The target was dimethylamine methyltransferase from Thermodesulfobacteriota, possibly a single domain of it.

Target sequence: MTHSDAGNYKAKHPSDIKINENIAKAVEKKSIDGMITCADAEIIADALRVTMRDVGLAVDMMEIRISKCQLGLFGYSPEKMIVKPADGVSEVLEKSIREALLNGRLPCTAAWNIATQFGIPKMEVSAACEALKIKVKPCQLGAF

Starting antibody Fv, with heavy (HC) and light (LC) chains each numbered sequentially: VH: QVQLVQSGGGVVQPGRSLKLSCLASGYKIMLLVLNWVKQRPGRGLEWIGRIRGFKGTTHYNQDFKDRFTISRDKSKNTLYLQMNSLRPEDTAVYYCARSYKWQLWDWGQGTLVTVSS VL: DIQMTQSPSTLSASVGDRVTITCKASENIDDELSWYQQKPGKAPKLLIYGASSLNTGVPSRFSGSGSGTDFTLTISSLQPDDFATYYCGQNEDFPWTFGQGTKVEVK

The two are predicted to dock like this:
């Protein structure tokens, strides 16, 4: 179940990394005021059949900021703490979260997979993590 | 790897204009974010502004916005800094620099501009 | 604008010394701080980004620390190649701003 490849590529000098031109065009088209939403980044990834990591690299290389994290973890300024701790976390959901941890943190990719597996909103997985005092890292787009 | 080769400096009189060039190689300029940085003799660094190579969208330090213009020519793979109404305090080395993930990774060799009567 | 203040402005040191340079931001910049090395007649070179991450090829004797407003560059054992001017720079908000520099010179 562990899928830790999202942030695990070897560190390289940035000048060695080339931007994907098709992703760059799509990001440019959707960006507003130097920002793109996480949801729009997902649309680009789906449409171009590339990974969220591929989109995140292009966005970062273009120095465009990401907003409206679909887990509710960042990008809602001026609003803060938009995800509240869940009132309770089922034993099955807690087990799935804990089994997906990497270095004590839940990867964003795993959080999305859990949301799909349980048929719940992504932010409900975030709310469970808040209640369990488990941090989400890394972001699939590289924002955190 | 991105390489930046600068040109266009020199000695000019106050009130005149000068256009600096920065030729990029190893990457299409349309895929880069490029910056200009000023360094006066014996002083620190000042960020002038940047341009996204794809759309040509610029962002300026307000201190330079009225007299300096950043542009690029995709067909020549070249970044430009147009400096107008030059003053003695504009005497400096000017660097072009490519940013990536919000840091200035690749720097040109610098171009000296001297504004003197 | 976020003001960056370095200390000291000049530092005399000998090979083998532990060198510490500080940088203070006028407001919280989280970890959006970089350190640059510049030798006479040369362009600046990025040493550290994200307050503490070493750029590829930078010797392990260099380290960065801090978050928020107070940051430190440390050279654990100064080498001859390390005599240079060092700048911090913030990339949290535009305009990007730099410290005034710290010249590390031979004692």
């Amino acid at each position: 179940m562990t899928h830790s490849d999202a942030g695990n590529y070897k560190a390289k000098h940035p000048s060695d990394i080339k931007i994907n031109e098709n992703i760059a065009k799509a990001v440019e088209k959707k960006s507003i005021d130097g920002m793109i939403t996480c949801a729009d980044a997902e649309i680009i990834a789906d449409a171009l059949r590339v990974t969220m990591r591929d989109v995140g690299l292009a966005v970062d290389m273009m120095e465009i900021r990401i907003s409206k994290c679909q887990l509710g973890l960042f990008g809602y300024s001026p609003e803060k703490m938009i995800v509240k701790p869940a009132d309770g976390v089922s034993e099955v959901l807690e087990k799935s979260i804990r089994e997906a941890l990497l270095n004590g943190r839940l990867p964003c990719t795993a959080a999305w997979n859990i949301a799909t597996q349980f048929g719940i909103p992504k932010m409900e997985v975030s709310a469970a993590c808040e209640a369990l005092k488990i941090k989400v890292k890394p972001c699939q787009l590289g924002a955190f | 790897q991105v390489q930046l080769v600068q040109s266009g400096g020199g000695v000019v009189q106050p009130g005149r204009s000068l256009k600096l060039s920065c030729l990029a190689s190893g990457y299409k300029i349309m895929l880069l974010v490029l910056n200009w940085v000023k360094q006066r003799p014996g002083r620190g660094l000042e960020w002038i502004g940047r341009i996204r190579g794809f759309k040509g969208t610029t962002h300026y330090n307000q201190d330079f916005k009225d007299r300096f213009t950043i542009s690029r020519d995709k067909s020549k793979n070249t970044l430009y800094l147009q400096m107008n109404s030059l003053r003695p305090e504009d005497t400096a080395v000017y660097y072009c620099a490519r940013s990536y993930k919000w840091q200035l990774w690749d720097w040109g060799q610098g171009t000296l501009v001297t504004v003197s009567s | 604008d976020i003001q960056m203040t370095q200390s000291p402005s000049t530092l005399s040191a000998s090979v083998g010394d532990r060198v510490t340079i500080t940088c203070k931001a006028s407001e919280n910049i989280d970890d959006e701080l970089s350190w640059y090395q510049q030798k006479p007649g040369k362009a600046p070179k990025l040493l550290i980004y994200g307050a503490s991450s070493l750029n590829t090829g930078v010797p392990s004797r260099f380290s960065g620390s801090g978050s928020g407003t107070d940051f430190t560059l440390t050279i654990s054992s100064l080498q001859p190649d390390d005599f240079a001017t060092y700048y911090c720079g913030q990339n949290e908000d535009f305009p990007w701003t730099f410290g005034q520099g710290t010249k590390v010179e031979v004692k």

All structures and effects on binding described here came from computational prediction, not from experiment.

Step 1 made two substitutions in the starting design, HC Leu31Gln in CDR-H1 and HC Tyr100Phe in CDR-H3. The leucine had rested against target Ile19 and Glu21, and the tyrosine against Pro14, Ile17 and Met61. Predicted affinity increased, and this design became the reference. In a shifted pose, HC Gln31 hydrogen-bonded to Glu21 and the Ile19 backbone, while HC Phe100 kept Pro14 and Met61. An amide probably suited those polar partners better than leucine, although the two substitutions were not separated.

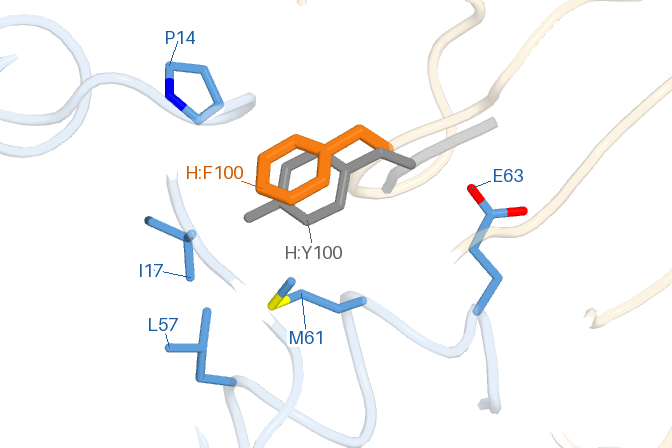
HC Tyr100Phe near target Pro14, Ile17 and Met61, with the old side chain gray, the new one orange and target residues blue. Throughout, dashed lines are the polar contacts of just the one model drawn; the text counts only contacts that most of the models share.

Step 2 was HC Phe54Ile in CDR-H2, where the ring had lain against target helix residues Ala24, Lys25 and Glu28. It was predicted to strengthen binding and was carried forward. Isoleucine kept all three contacts and added Glu21, while HC Met30 reached Glu21 and HC Thr57 hydrogen-bonded to Glu28. The compact, branched side chain seemed to fit the helix surface better.

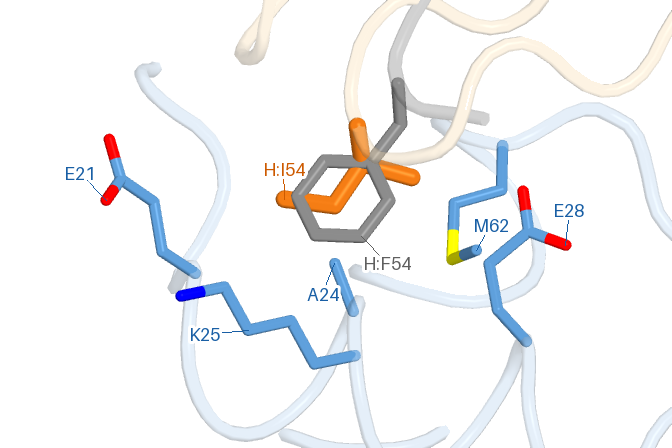
HC Phe54Ile beside target Glu21, Ala24, Lys25 and Glu28.

Step 3 combined HC Arg52Tyr, Ile54Val and Trp105Asn. The arginine had formed a salt bridge with target Glu28 and touched Met62 and Ile64, the isoleucine had covered the helix, and the tryptophan had met His13, Pro14 and Ser15. Predicted affinity decreased, so the reference stood. Tyrosine kept the nonpolar contacts without the salt bridge, valine lost Ala24 and Lys25, and asparagine made no lasting contact. New hydrogen bonds from the CDR-H2 backbone to Glu28 apparently did not compensate.

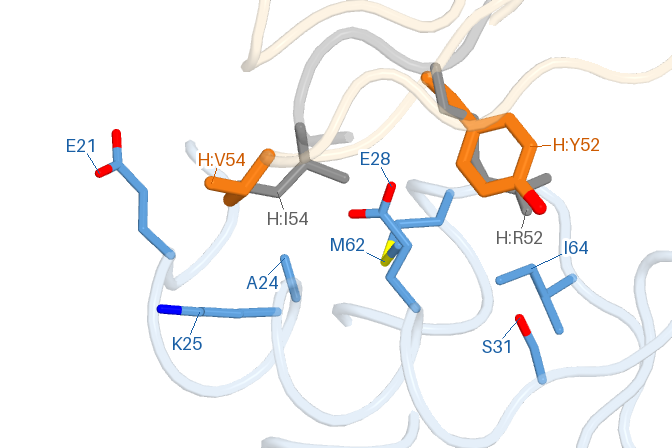
HC Ile54Val and Arg52Tyr near target Glu21, Glu28, Met62 and Ile64.

Step 4 introduced HC Tyr27Phe, HC Trp105Gln and LC Glu32Lys. The CDR-H1 tyrosine had hydrogen-bonded to the backbone of target Ser15 and Asp16 and leaned on Asp16 and Lys18. The tryptophan had spanned His13 to Ser15, and the CDR-L1 glutamate had only grazed Arg65. The set was predicted to be tolerated, with little change, and was not adopted. Phenylalanine retained the packing, glutamine kept His13 and Ser15, and lysine had no steady partner. The lost hydrogen bonds may have been dispensable.

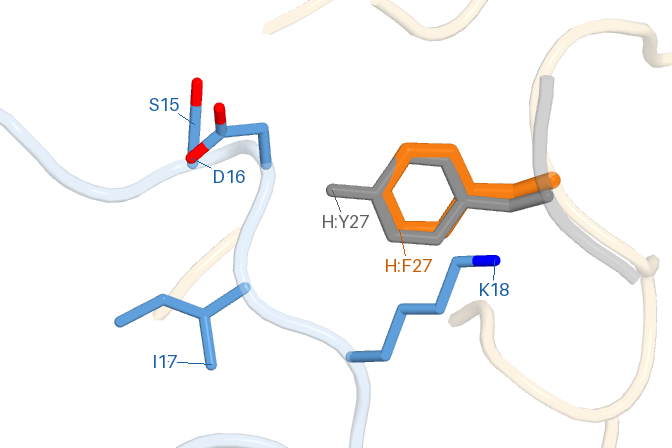
HC Tyr27Phe beside target Ser15, Asp16 and Lys18.

Step 5 tested HC Gln31Asp, Ile54Met and Trp102Thr. The glutamine had bonded to target Ile19 and Glu21, and the isoleucine had sat on the helix. The CDR-H3 tryptophan had hydrogen-bonded to Asp60 and lain along Glu63, Ile64 and Arg65. These changes were predicted to weaken binding greatly and were discarded. Aspartate put a negative charge beside Glu21, methionine lost Glu21 and Ala24, and threonine retained only Glu63. Repulsion and reduced packing were both plausible causes.

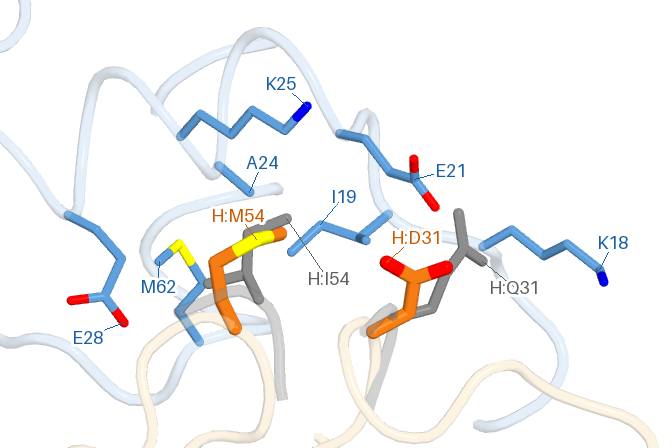
HC Ile54Met and Gln31Asp near target Ile19, Glu21, Lys25 and Glu28.

Step 6 brought together HC Gly26Asn, HC Tyr27Phe and LC Glu92Asp. The glycine had made no stable contact, the tyrosine had engaged target Ser15, Asp16 and Lys18, and the CDR-L3 glutamate had bonded to Arg65 through its backbone. The combination was predicted to be advantageous and became the reference. HC Asn26 stayed clear of the target, HC Phe27 packed without the hydroxyl's bonds, and LC Asp92 kept the backbone bond. These contacts did not explain the gain.

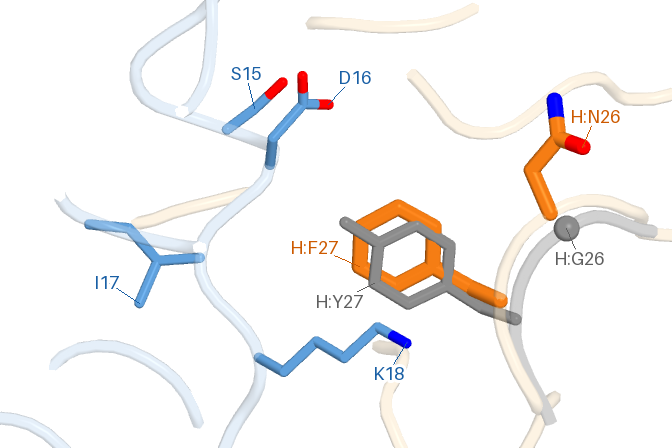
HC Tyr27Phe and Gly26Asn near target Ser15, Asp16 and Lys18.

Step 7 replaced two rings, through HC Phe27Gly and Phe100Leu. The first had touched target Asp16 and Lys18, and the second Pro14, Ser15, Ile17 and Met61. Predicted affinity decreased sharply, and neither was kept. Glycine lost both contacts, and leucine no longer reached Ser15 or Ile17. The smaller residues probably left too much of this surface uncovered.

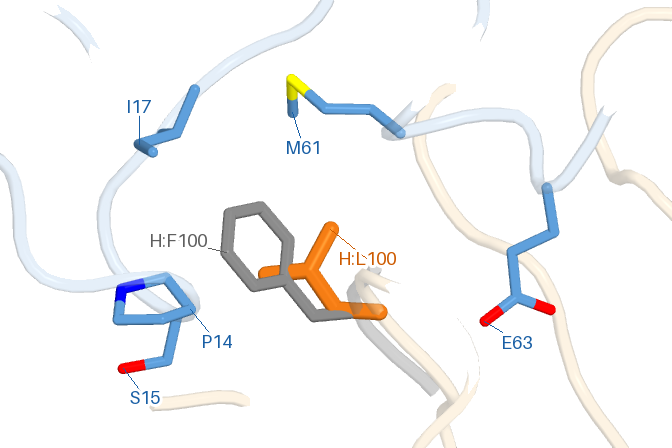
HC Phe100Leu among target Pro14, Ser15, Ile17 and Met61.

Step 8 changed CDR-H3 with HC Ser99Gly and Asp106Val. The serine had hydrogen-bonded to target Glu63, while the aspartate had brushed Ser15. The pair was predicted to be very damaging, leaving the reference unchanged. Valine settled against Ser15, but glycine could not replace the hydroxyl's bond, and HC Gln1 and Phe27 lost Asp16. The missing bond or a more flexible loop may have been responsible.

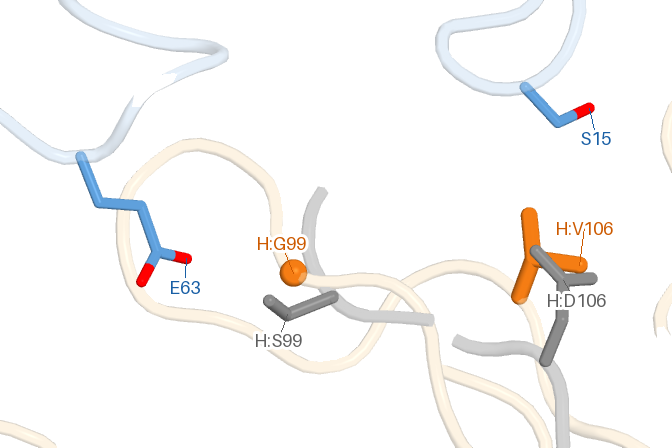
HC Ser99Gly and Asp106Val with target Glu63 and Ser15.

Step 9 restored two starting residues, through HC Phe27Tyr and Gln31Leu. The phenylalanine had contacted target Asp16 and Lys18, and the glutamine had bonded to Ile19 and Glu21. Binding was predicted to weaken substantially, and the reversions were dropped. Tyrosine touched only Lys18, and leucine met Glu21 without either hydrogen bond. As in step 1, this was consistent with a preference for glutamine at HC 31.

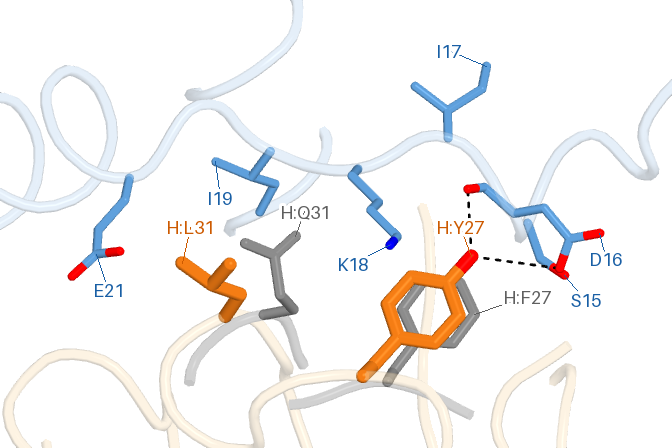
HC Phe27Tyr and Gln31Leu along target Asp16, Lys18, Ile19 and Glu21.

Step 10 comprised HC Arg52Tyr, HC Arg98Gln and LC Trp96Lys. The arginines had, respectively, paired with target Glu28 and bonded to the Ser15 backbone, while the tryptophan had rested on Glu63. Predicted affinity decreased steeply, so the design was set aside. The pose moved, the salt bridge vanished, glutamine lost Ser15 and lysine scarcely reached Glu63. Both designs with HC Tyr52 had fared worse, suggesting a role for the charge pair, though neither isolated it.

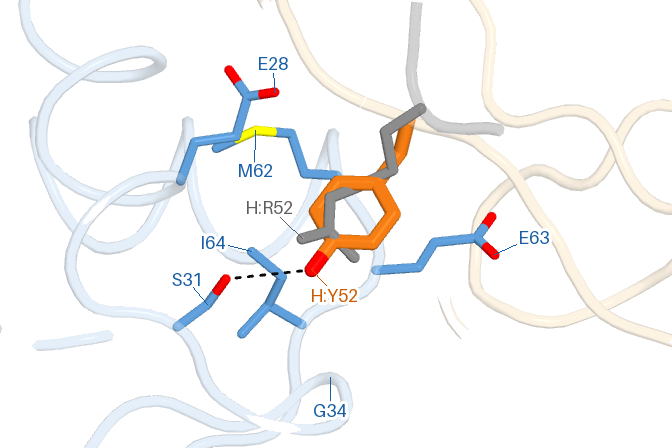
HC Arg52Tyr near target Glu28, Met62 and Ile64.

Step 11 paired HC Lys55Ser with HC Phe100Pro. The CDR-H2 lysine had lain against target Lys25 and Glu28. The phenylalanine, besides its ring contacts, had bonded to Glu63 through its backbone. The substitutions were predicted to weaken binding severely and were not retained. Serine gained a bond to Glu28 but lost Lys25. Proline lost Ser15, Ile17 and the backbone bond, probably because it is short and has no amide hydrogen.

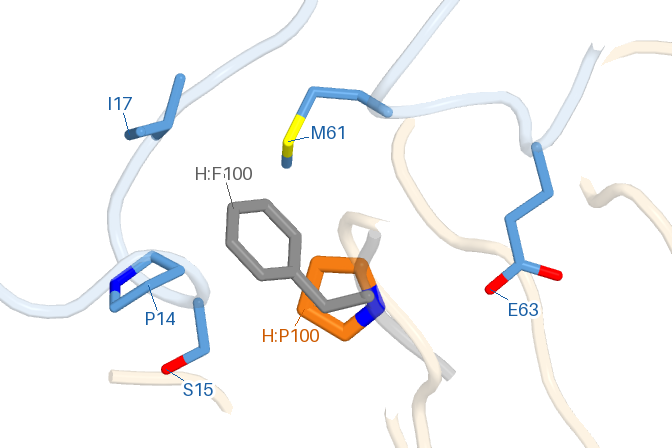
HC Phe100Pro near target Pro14, Ile17, Met61 and Glu63.

Step 12 tried HC Phe100Lys and LC Glu32Asp. The ring had occupied the patch around target Pro14, Ile17 and Met61, and in this reference the glutamate had formed a salt bridge with Arg65. The result was predicted to be highly damaging, and the reference remained. Lysine bonded to the Pro14 backbone but lost Ser15 and Ile17, while the shorter aspartate missed Arg65. A charged chain was probably a poor match for the largely nonpolar patch.

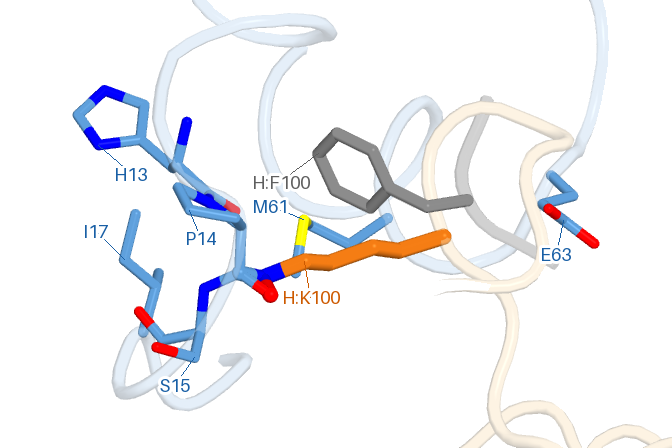
HC Phe100Lys beside target Pro14, Ser15, Ile17 and Met61.

Step 13 made HC Phe100Arg and Asp106Arg, replacing the same ring and the aspartate that had skimmed target Ser15. Predicted affinity decreased greatly, and both were rejected. The model could not place the antibody with confidence, so no new contacts could be assigned. Two bulky positive residues may have been hard to accommodate there.

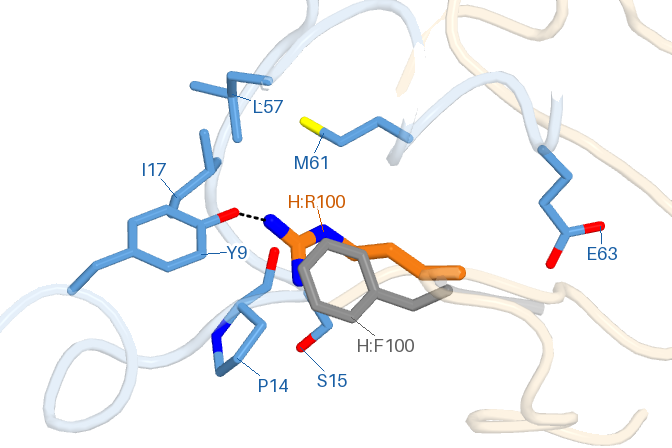
HC Phe100Arg with target Pro14, Ile17, Leu57 and Met61.

Step 14 revisited HC Trp105Gln and LC Glu32Lys. The tryptophan had touched target Pro14 and Ser15, and the glutamate had paired with Arg65. The two were predicted to strengthen binding and entered the reference. Glutamine kept only Ser15, lysine sat near the like charge of Arg65, and HC Phe100 lost its backbone bond to Glu63. The contacts offered no explanation for the improvement. This pair had been part of the neutral set in step 4, so its effect may have depended on the surrounding sequence.

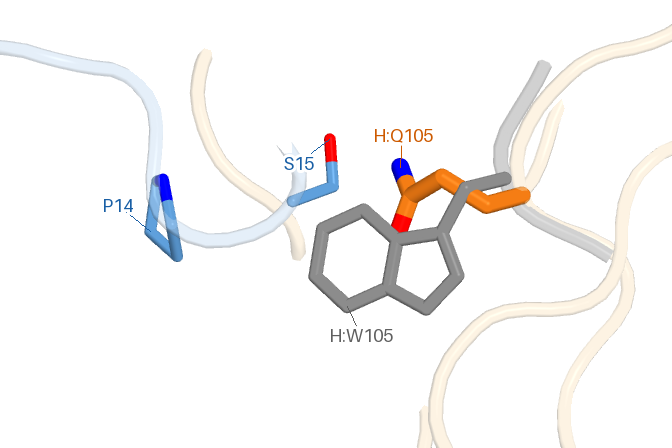
HC Trp105Gln beside target Pro14 and Ser15.

Step 15 applied HC Ser99Asn and LC Asp92Glu. The serine had hydrogen-bonded to target Glu63, and the aspartate's backbone to Arg65. Predicted affinity decreased markedly, and neither went forward. Both bonds survived, and asparagine also pressed against Glu63, so the contacts did not account for the decline. With step 8, it hinted that serine's size mattered as well as its bond.

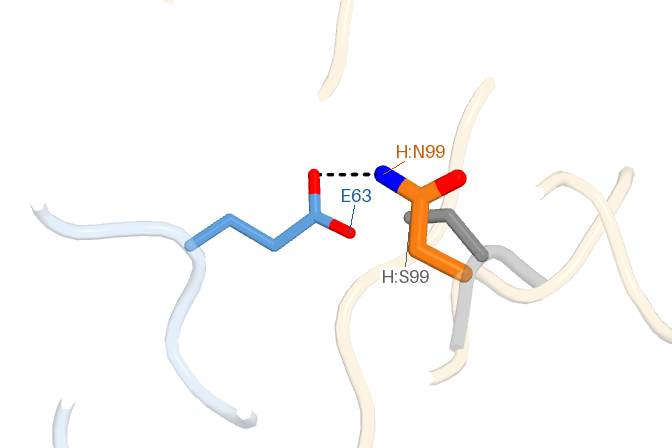
HC Ser99Asn next to target Glu63.

Step 16 combined HC Phe27Pro, HC Lys55Ser and LC Asp92Lys. The old residues had contacted target Asp16 and Lys18, Lys25 and Glu28, and Arg65, respectively. The changes were predicted to be very damaging and were discarded. In a shifted pose, proline made no steady contact, serine again traded Lys25 for a bond to Glu28, and LC Lys92 hardly met Arg65. As in step 7, removing the ring at HC 27 may have contributed.

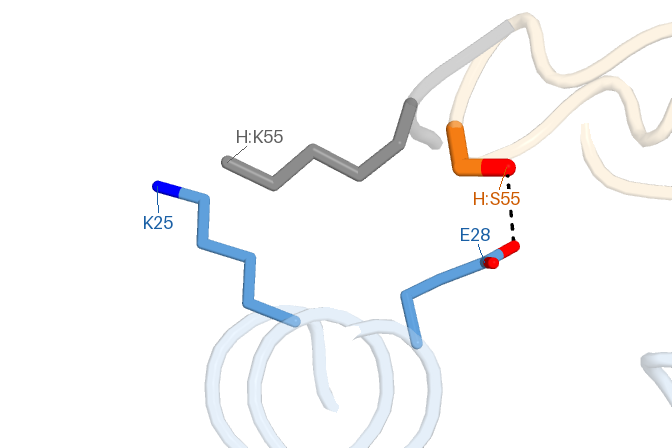
HC Lys55Ser near target Lys25 and Glu28.

The best design was the reference from step 14, predicted to bind far more strongly than the start, with a confidently modelled interface. It carried HC Gly26Asn, Tyr27Phe, Leu31Gln, Phe54Ile, Tyr100Phe and Trp105Gln, plus LC Glu32Lys and Glu92Asp.

Final sequence: VH: QVQLVQSGGGVVQPGRSLKLSCLASNFKIMQLVLNWVKQRPGRGLEWIGRIRGIKGTTHYNQDFKDRFTISRDKSKNTLYLQMNSLRPEDTAVYYCARSFKWQLQDWGQGTLVTVSS VL: DIQMTQSPSTLSASVGDRVTITCKASENIDDKLSWYQQKPGKAPKLLIYGASSLNTGVPSRFSGSGSGTDFTLTISSLQPDDFATYYCGQNDDFPWTFGQGTKVEVK

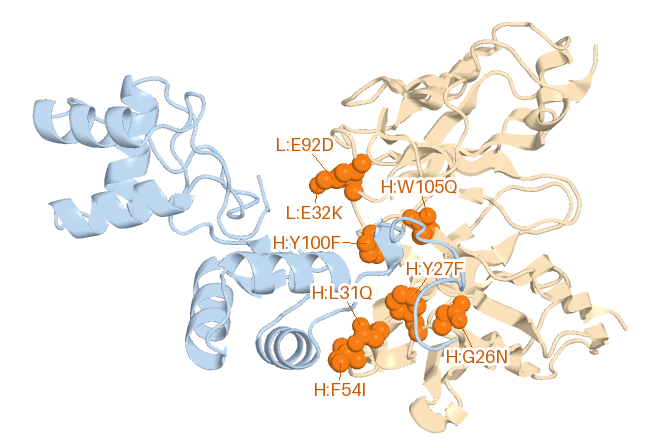
The whole final complex, with the target pale blue, the binder pale orange and side chains that differ from the start as orange spheres.

Overall, the predictions favored an interface carried mainly by the heavy chain, though only HC Phe54Ile was tested alone. They preferred phenylalanine at HC 100 for the target's Pro14 and Ile17 patch and at HC 27 for Asp16 and Lys18, isoleucine at HC 54 against the helix, and tryptophan at HC 102 along Glu63 to Arg65. The favored polar partners were HC Gln31 for Ile19 and Glu21, HC Arg52 for Glu28, HC Arg98 for Ser15 and HC Ser99 for Glu63, with LC Asp92 bonding to Arg65 through its backbone. The changes to avoid, judging from the combinations tried, were smaller or charged residues at HC 100, loss of the ring at HC 27 or 102, an acid facing Glu21, and replacement of HC Arg52, Lys55 or Ser99.